# Fitting a nanobody to a helical patch on L-PSP

A glutamate stands out from one helix of the putative endoribonuclease L-PSP, a negative charge with lysines to one side and small or oily residues to the other. This patch is the target site for a nanobody that we follow through a series of changes. All structures and outcomes here are computed by a model, and none has been tested at the bench.

Target sequence: MSRQVVSTNNAPAALGPYSQAIVSDVFVFVSGQIPINPASGQIESEDIVGQTKQVLKNLEAILIASGSSIANVVKTTCFLNDINEWPAMNDVYGKVFHTDPPARSAFEVGKLPKDAKIEIEAIARLNSKSSA

Starting nanobody: EVQLQESGGGLVQAGGSLRLSCAASGSISDEQRMGWYRQAPGKQREVVAVIYSDGTTLYVDSVKGRFTISRDNAKNTVYLQMNSLKPEDTAVYYCNVSSLFDARNQEWGKGTLVTVSS

Modelled complex:
Amino acid sequence: MSRQVVSTNNAPAALGPYSQAIVSDVFVFVSGQIPINPASGQIESEDIVGQTKQVLKNLEAILIASGSSIANVVKTTCFLNDINEWPAMNDVYGKVFHTDPPARSAFEVGKLPKDAKIEIEAIARLNSKSSA
Amino acid sequence: EVQLQESGGGLVQAGGSLRLSCAASGSISDEQRMGWYRQAPGKQREVVAVIYSDGTTLYVDSVKGRFTISRDNAKNTVYLQMNSLKPEDTAVYYCNVSSLFDARNQEWGKGTLVTVSS
Repeated sequence: MSRQVVSTNNAPAALGPYSQAIVSDVFVFVSGQIPINPASGQIESEDIVGQTKQVLKNLEAILIASGSSIANVVKTTCFLNDINEWPAMNDVYGKVFHTDPPARSAFEVGKLPKDAKIEIEAIARLNSKSSA
Repeated sequence: EVQLQESGGGLVQAGGSLRLSCAASGSISDEQRMGWYRQAPGKQREVVAVIYSDGTTLYVDSVKGRFTISRDNAKNTVYLQMNSLKPEDTAVYYCNVSSLFDARNQEWGKGTLVTVSS
């Protein structure tokens, strides 16, 4: 099994010593996504709802580029700037991870990059292929 | 409610090209996306390509550079241009309309078979 670096222009560029995702064997490890719009390079939404939507769009773009999908996510970790915004974040999150949702950790952190309200990382499996 | 009808499938030799079309009847909102999925025998249906209303395209790695998704808003139609076809591209190809943030409201076409012979 190989280790593959994933890169796509449809999610924020890696601006440091990390990859957007790594594929290792059947697993995809997606770096924590903040709500940067990849077209503008900026966080466009000021509220938790819009920021969570952008984070989830960024995750999906990376997962598809990795040969995976949102449906193949098995674990997420959600980092919140303010835990009191958890219900609003969770409402958006639940619309995406609606069936057999992944295992999850969610908690408040001291500060997120670029003053983001939310960051989400994910572990997924590659799209299912029969053993060939 | 949107109804989807695919066309353009068929038998083609490896290295060849096909163009799939999917005509949509009804309204597609700005928050919805159109896409192509495929299902090979004995495998799960997988995403191939997605196009958003703003023109953003996403491709699974295995088809990137070979397949191009495009959309004609005047005809309410999405296309998949498939070049450099390989036997592993053999599958039933399905058109889809969906929203990432409202997955309950998906619509699927009936599928069109693509067979790539060596």

Residues are numbered sequentially along each chain, without an antibody numbering scheme. Each variant is built on the best design so far, the incumbent, and compared with it.

The glutamate is the target's E60. At the start, the binder's R33 in CDR1 forms a salt bridge with it, and Y52 in CDR2 adds a hydrogen bond. CDR2 also reaches the target's N10, A61 and I64, while CDR3 lies against the region around K57 and V96.

## CDR3 and the surface around target V96

The first variant carries L100N. The binder's L100, in CDR3, rests against the target's K57, E60 and V96. The change is predicted to be harmful, and the starting design stays.

The asparagine finds no stable partner. The binder's F101 also loses touch with target L56 and V92, and A103 with H98. New polar contacts from binder D54 and T56 to target K57 do not make up for this. Leucine probably suits the spot because it can cover a valine and the carbon stems of charged side chains, which a small amide does poorly.

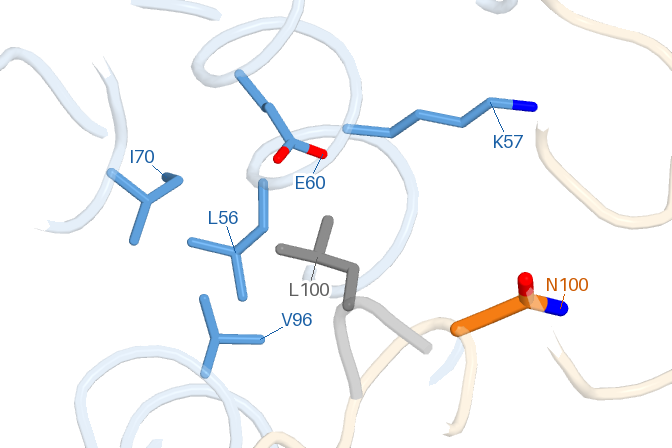
L100N is shown with target L56, K57, E60, I70 and V96, with the old side chain in gray, the new one in orange and target residues in blue. Each close-up shows one of several predicted models, with close polar atoms joined by dashes; the text goes by what most predictions agree on, which may be fewer bonds.

Next door, F101W enlarges a binder ring that touches the target's K53, L56, K57, V92 and V96. The calculation favors it, so W101 enters the incumbent.

The tryptophan lies against K53 and K57 and forms a hydrogen bond to the backbone of K53, though it gives up L56, V92 and V96. The binder's framework residue V60 also meets target G67. Tryptophan has a ring NH that phenylalanine lacks, and the added bond may explain the gain.

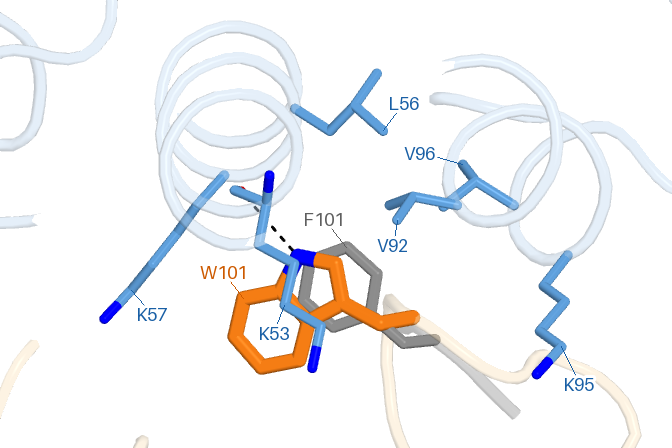
F101W is shown among target K53, L56, K57, V92, K95 and V96.

Further along CDR3 comes A103P. In the incumbent, the binder's A103 makes a backbone-to-backbone hydrogen bond with target K95. This variant is disfavored by the calculation and is set aside.

The proline leans on K95 and H98, but the hydrogen bond is gone, as is the contact between binder V60 and target G67. Proline has no backbone NH and restricts the shape of a loop, either of which could be costly in this version of CDR3.

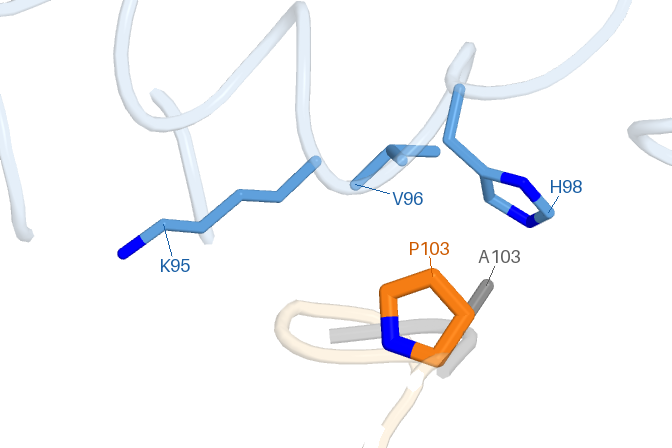
A103P is shown beside target K95, V96 and H98.

R104G removes a long CDR3 side chain that only grazes target H98. The change is predicted to be harmless but brings no gain, so the incumbent keeps R104. Glycine makes only glancing contact with K95 and H98, and the arginine seems to contribute little to the interface.

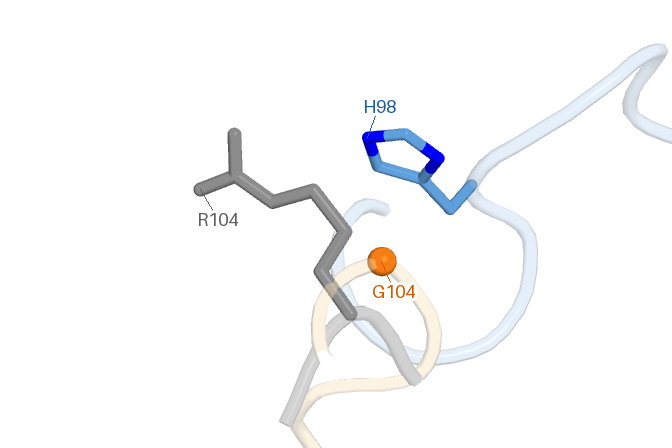
R104G is shown near target H98.

## CDR2 across the helix

Y52R replaces the CDR2 tyrosine that lies against target K57 and hydrogen-bonds to E60. It is predicted to be helpful, and the new incumbent carries both R52 and W101.

The arginine forms a salt bridge with E60 and a hydrogen bond to the backbone of K57, while still resting against that lysine. This brings like charges close together, but the pairing with E60 apparently outweighs the repulsion. The binder's W101 shifts too, trading its bond to K53 for contact with L56, V92 and V96.

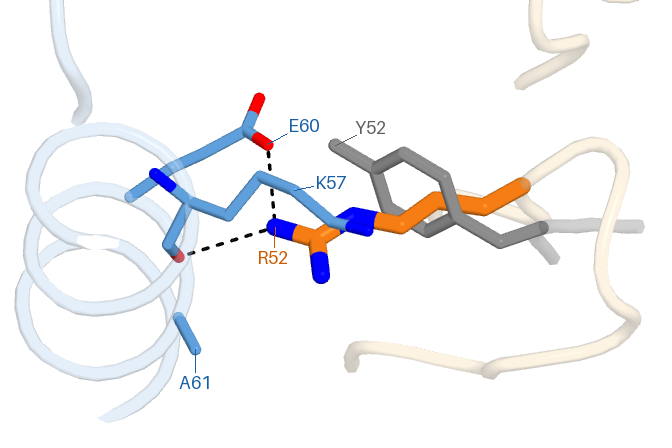
Y52R is shown with target K57, E60 and A61.

Also in CDR2, the binder's L58 spans the target's N10, E60, A61 and I64, and the next variant is L58N. The calculation strongly disfavors it, leaving L58 in place.

Asparagine retains only I64. The binder's R52 loses its hold on target K57, and a new backbone hydrogen bond from binder D61 to target A65 does not compensate. A61 and I64 offer a nonpolar surface, so the leucine likely both covers them and seats CDR2 where R52 can work.

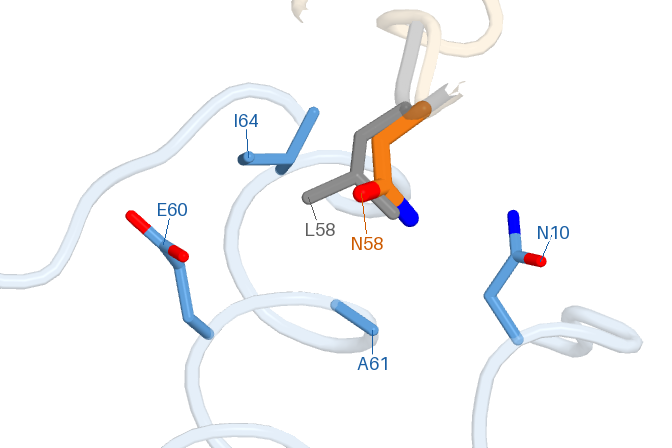
L58N is shown against target N10, E60, A61 and I64.

## CDR3 beside target K95 and H98

One variant combines W101F, A103P and N105S, all in the binder's CDR3. Beforehand, W101 touches target K53, L56, K57, V92 and V96, A103 has its backbone bond to K95, and N105 has no lasting partner. The combination is favored by the calculation. The incumbent now carries R52, P103 and S105, with phenylalanine restored at 101.

F101 covers the same residues as the tryptophan did, P103 sits against K95 and H98, and S105 stays clear of the target. The binder's R104 lets go of H98. These contacts do not explain the gain, and no single change can take the credit. Since A103P alone was disfavored earlier, its effect may depend on the residues around it.

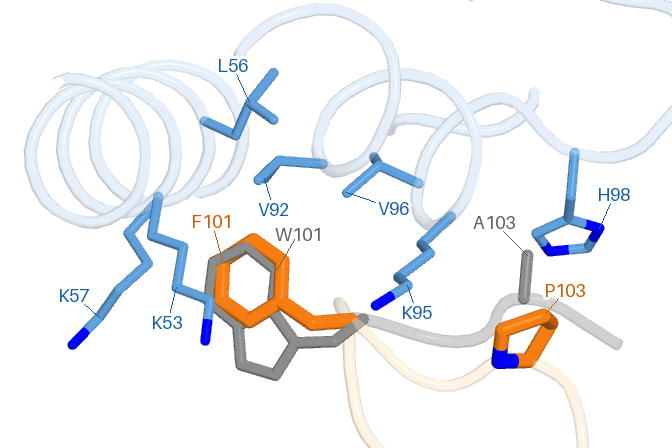
W101F and A103P are shown with target K53, L56, K57, V92, K95, V96 and H98.

## The residues facing target E60

R52I puts a branched hydrocarbon in place of the binder arginine that pairs with target E60 and bonds to the backbone of K57. It is predicted to be very harmful and is dropped.

Isoleucine holds no persistent contact with the target, and the rest of the interface is essentially unchanged. The loss therefore looks local: this side chain is shorter than arginine or tyrosine and has no polar tip to offer the glutamate.

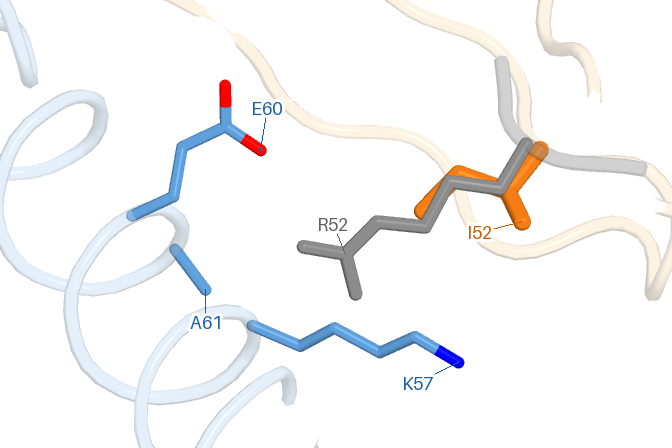
R52I is shown facing target K57, E60 and A61.

The next variant brings together R33I, R52G and P103R. The binder's R33 and R52 both form salt bridges with target E60, and P103 touches K95 and H98. The calculation disfavors this set by a wide margin, and the incumbent stands.

The model cannot place the nanobody reliably, so there are no new contacts to read. Removing both partners of E60 is a plausible cause, although an arginine beside target K95 could contribute as well.

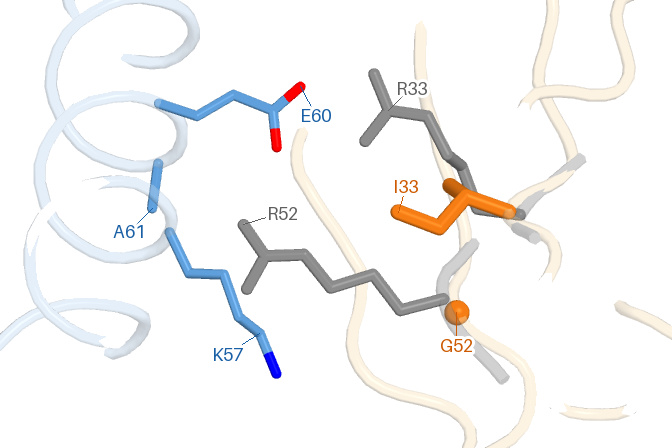
R52G and R33I are shown near target K57, E60 and A61, with the variant laid onto the earlier design's pose.

## Binder position 101 and the surrounding loops

V50W and T56H in CDR2 arrive together with F101E in CDR3. The binder's V50 just brushes target I64, T56 touches N10, and F101 fills the space among K53, L56, K57, V92 and V96. This variant is predicted to be highly harmful and is not kept.

No dependable binding mode emerges. Glutamate might seem a match for the lysines, but it would also put a charge against leucine and valines. The bulkier CDR2 residues may crowd the interface too, and the effects cannot be separated.

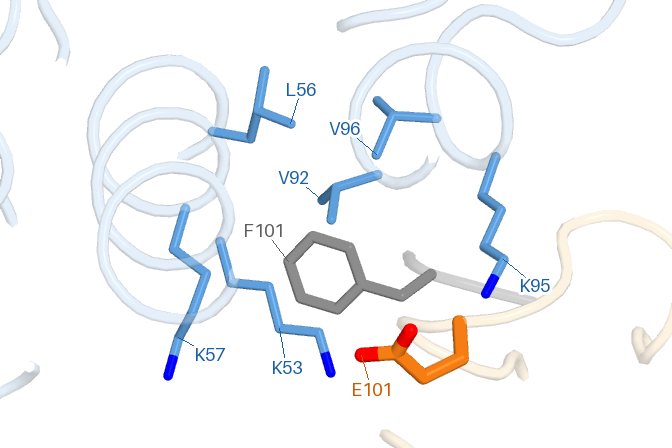
F101E is shown among target K53, L56, K57, V92, K95 and V96, with the variant laid onto the earlier design's pose.

Another variant has E31W, L100I and F101D. In CDR1, the binder's E31 skims target K53, while L100 lies on K57, E60 and V96 and F101 sits in its usual hollow. Again the calculation strongly prefers the incumbent.

The position of the nanobody becomes uncertain. Aspartate is short and charged, and is unlikely to replace a ring on nonpolar surface, though the new tryptophan or the different branching of isoleucine could share the blame.

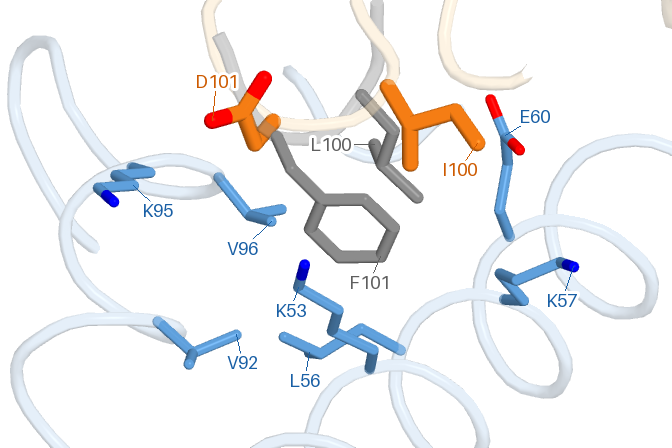
F101D and L100I are shown with target K53, L56, K57, E60, V92, K95 and V96, with the variant laid onto the earlier design's pose.

Y59F, L100K and F101Y are then tried together. The binder's Y59, in CDR2, makes faint contact with target I64 and A65, and L100 and F101 share the surface around K57 and V96. The set is predicted to be very harmful and is discarded.

Here too the model finds no convincing placement. Lysine at 100 would bring a positive charge close to target K57, and tyrosine at 101 might bury a hydroxyl without a partner. Neither is tested alone, so both explanations are tentative.

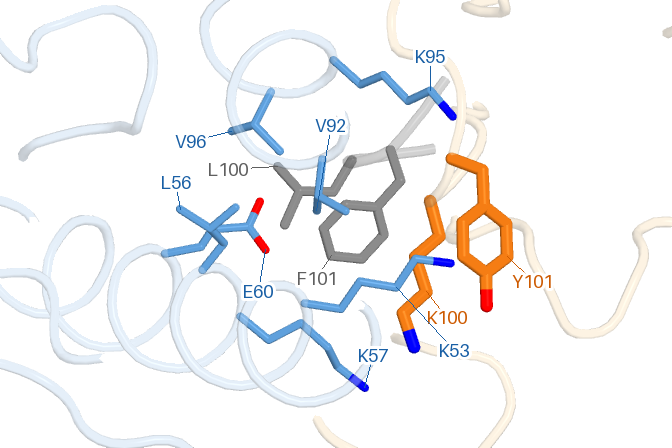
F101Y and L100K are shown with target K53, L56, K57, E60, V92, K95 and V96, with the variant laid onto the earlier design's pose.

## Around CDR1 and CDR2

T57Y alters a binder residue in CDR2 whose backbone hydrogen-bonds to target N10. The calculation disfavors the change, and T57 stays.

Tyrosine keeps that bond, and binder D54 even gains a salt bridge with target K57. The contacts offer no explanation for the decline, though threonine may better support the local backbone shape.

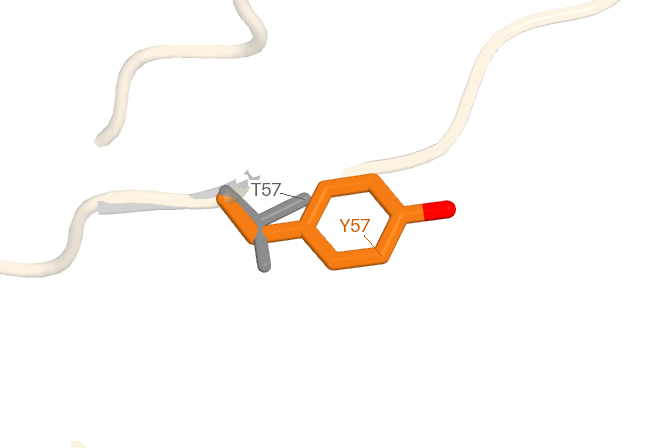
T57Y is shown with no target residue close enough to be drawn.

In CDR1, S29D adds a negative charge where the binder's serine has no regular contact with the target. It is predicted to be harmless, with no advantage, so it is not adopted. The aspartate finds no partner either, which probably explains the neutral result.

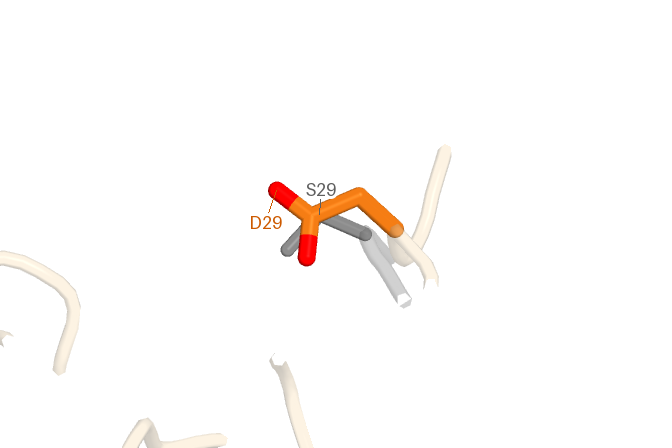
S29D is shown without target residues, as none lies near enough to be drawn.

R52Y restores the starting tyrosine in place of the binder arginine that engages target K57 and E60. The reversal is strongly disfavored by the calculation, and R52 remains.

Tyrosine hydrogen-bonds to E60 but provides neither the salt bridge nor the contacts with K57. Together with Y52R and R52I, this suggests that the position needs both reach and positive charge.

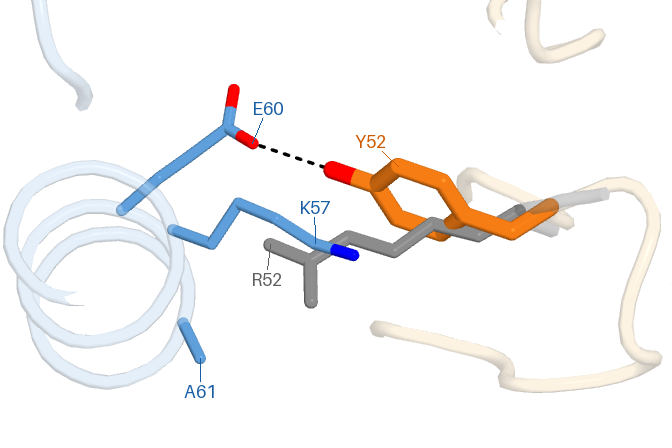
R52Y is shown with target K57, E60 and A61.

## What this target wants

The best design is the one formed by adding W101F, A103P and N105S, and it differs from the start by Y52R, A103P and N105S. The calculation favors it strongly over the starting nanobody and models its interface with confidence.

Final nanobody: EVQLQESGGGLVQAGGSLRLSCAASGSISDEQRMGWYRQAPGKQREVVAVIRSDGTTLYVDSVKGRFTISRDNAKNTVYLQMNSLKPEDTAVYYCNVSSLFDPRSQEWGKGTLVTVSS

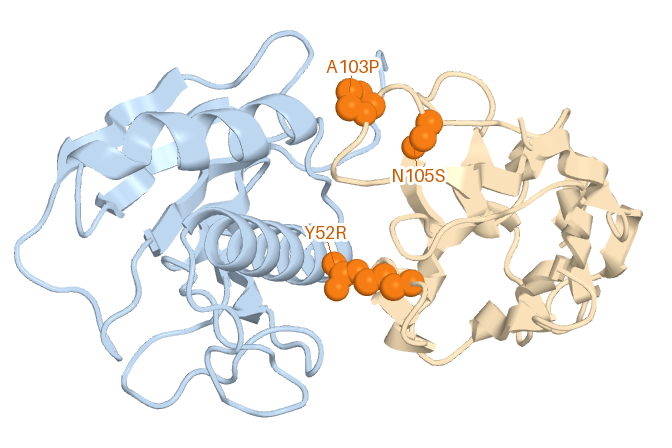
The whole final complex is shown with the target in pale blue, the binder in pale orange and the side chains that differ from the start as orange spheres.

The predictions favor positive charge facing target E60, with nonpolar contact on either side. Arginine at binder position 52 has the clearest support. R33 pairs with the same glutamate, although it is never changed alone.

On one flank, the calculation prefers the binder's L58 over target A61 and I64, near T57 and its backbone bond to N10. On the other, it prefers L100 and an aromatic ring at 101, phenylalanine or tryptophan depending on context, against target L56, V92, V96 and the lysine stems. Proline at 103 is favored only as part of a combination, and binder positions 29 and 104 tolerate the changes tried.

The predictions argue against isoleucine or tyrosine at binder position 52, asparagine at 58 or 100, and tyrosine at 57. Charged residues at 100 or 101 also look risky, though that evidence comes only from combined changes. Despite its lysines, this part of the target appears to want a nonpolar partner, with the binder's charge directed at E60.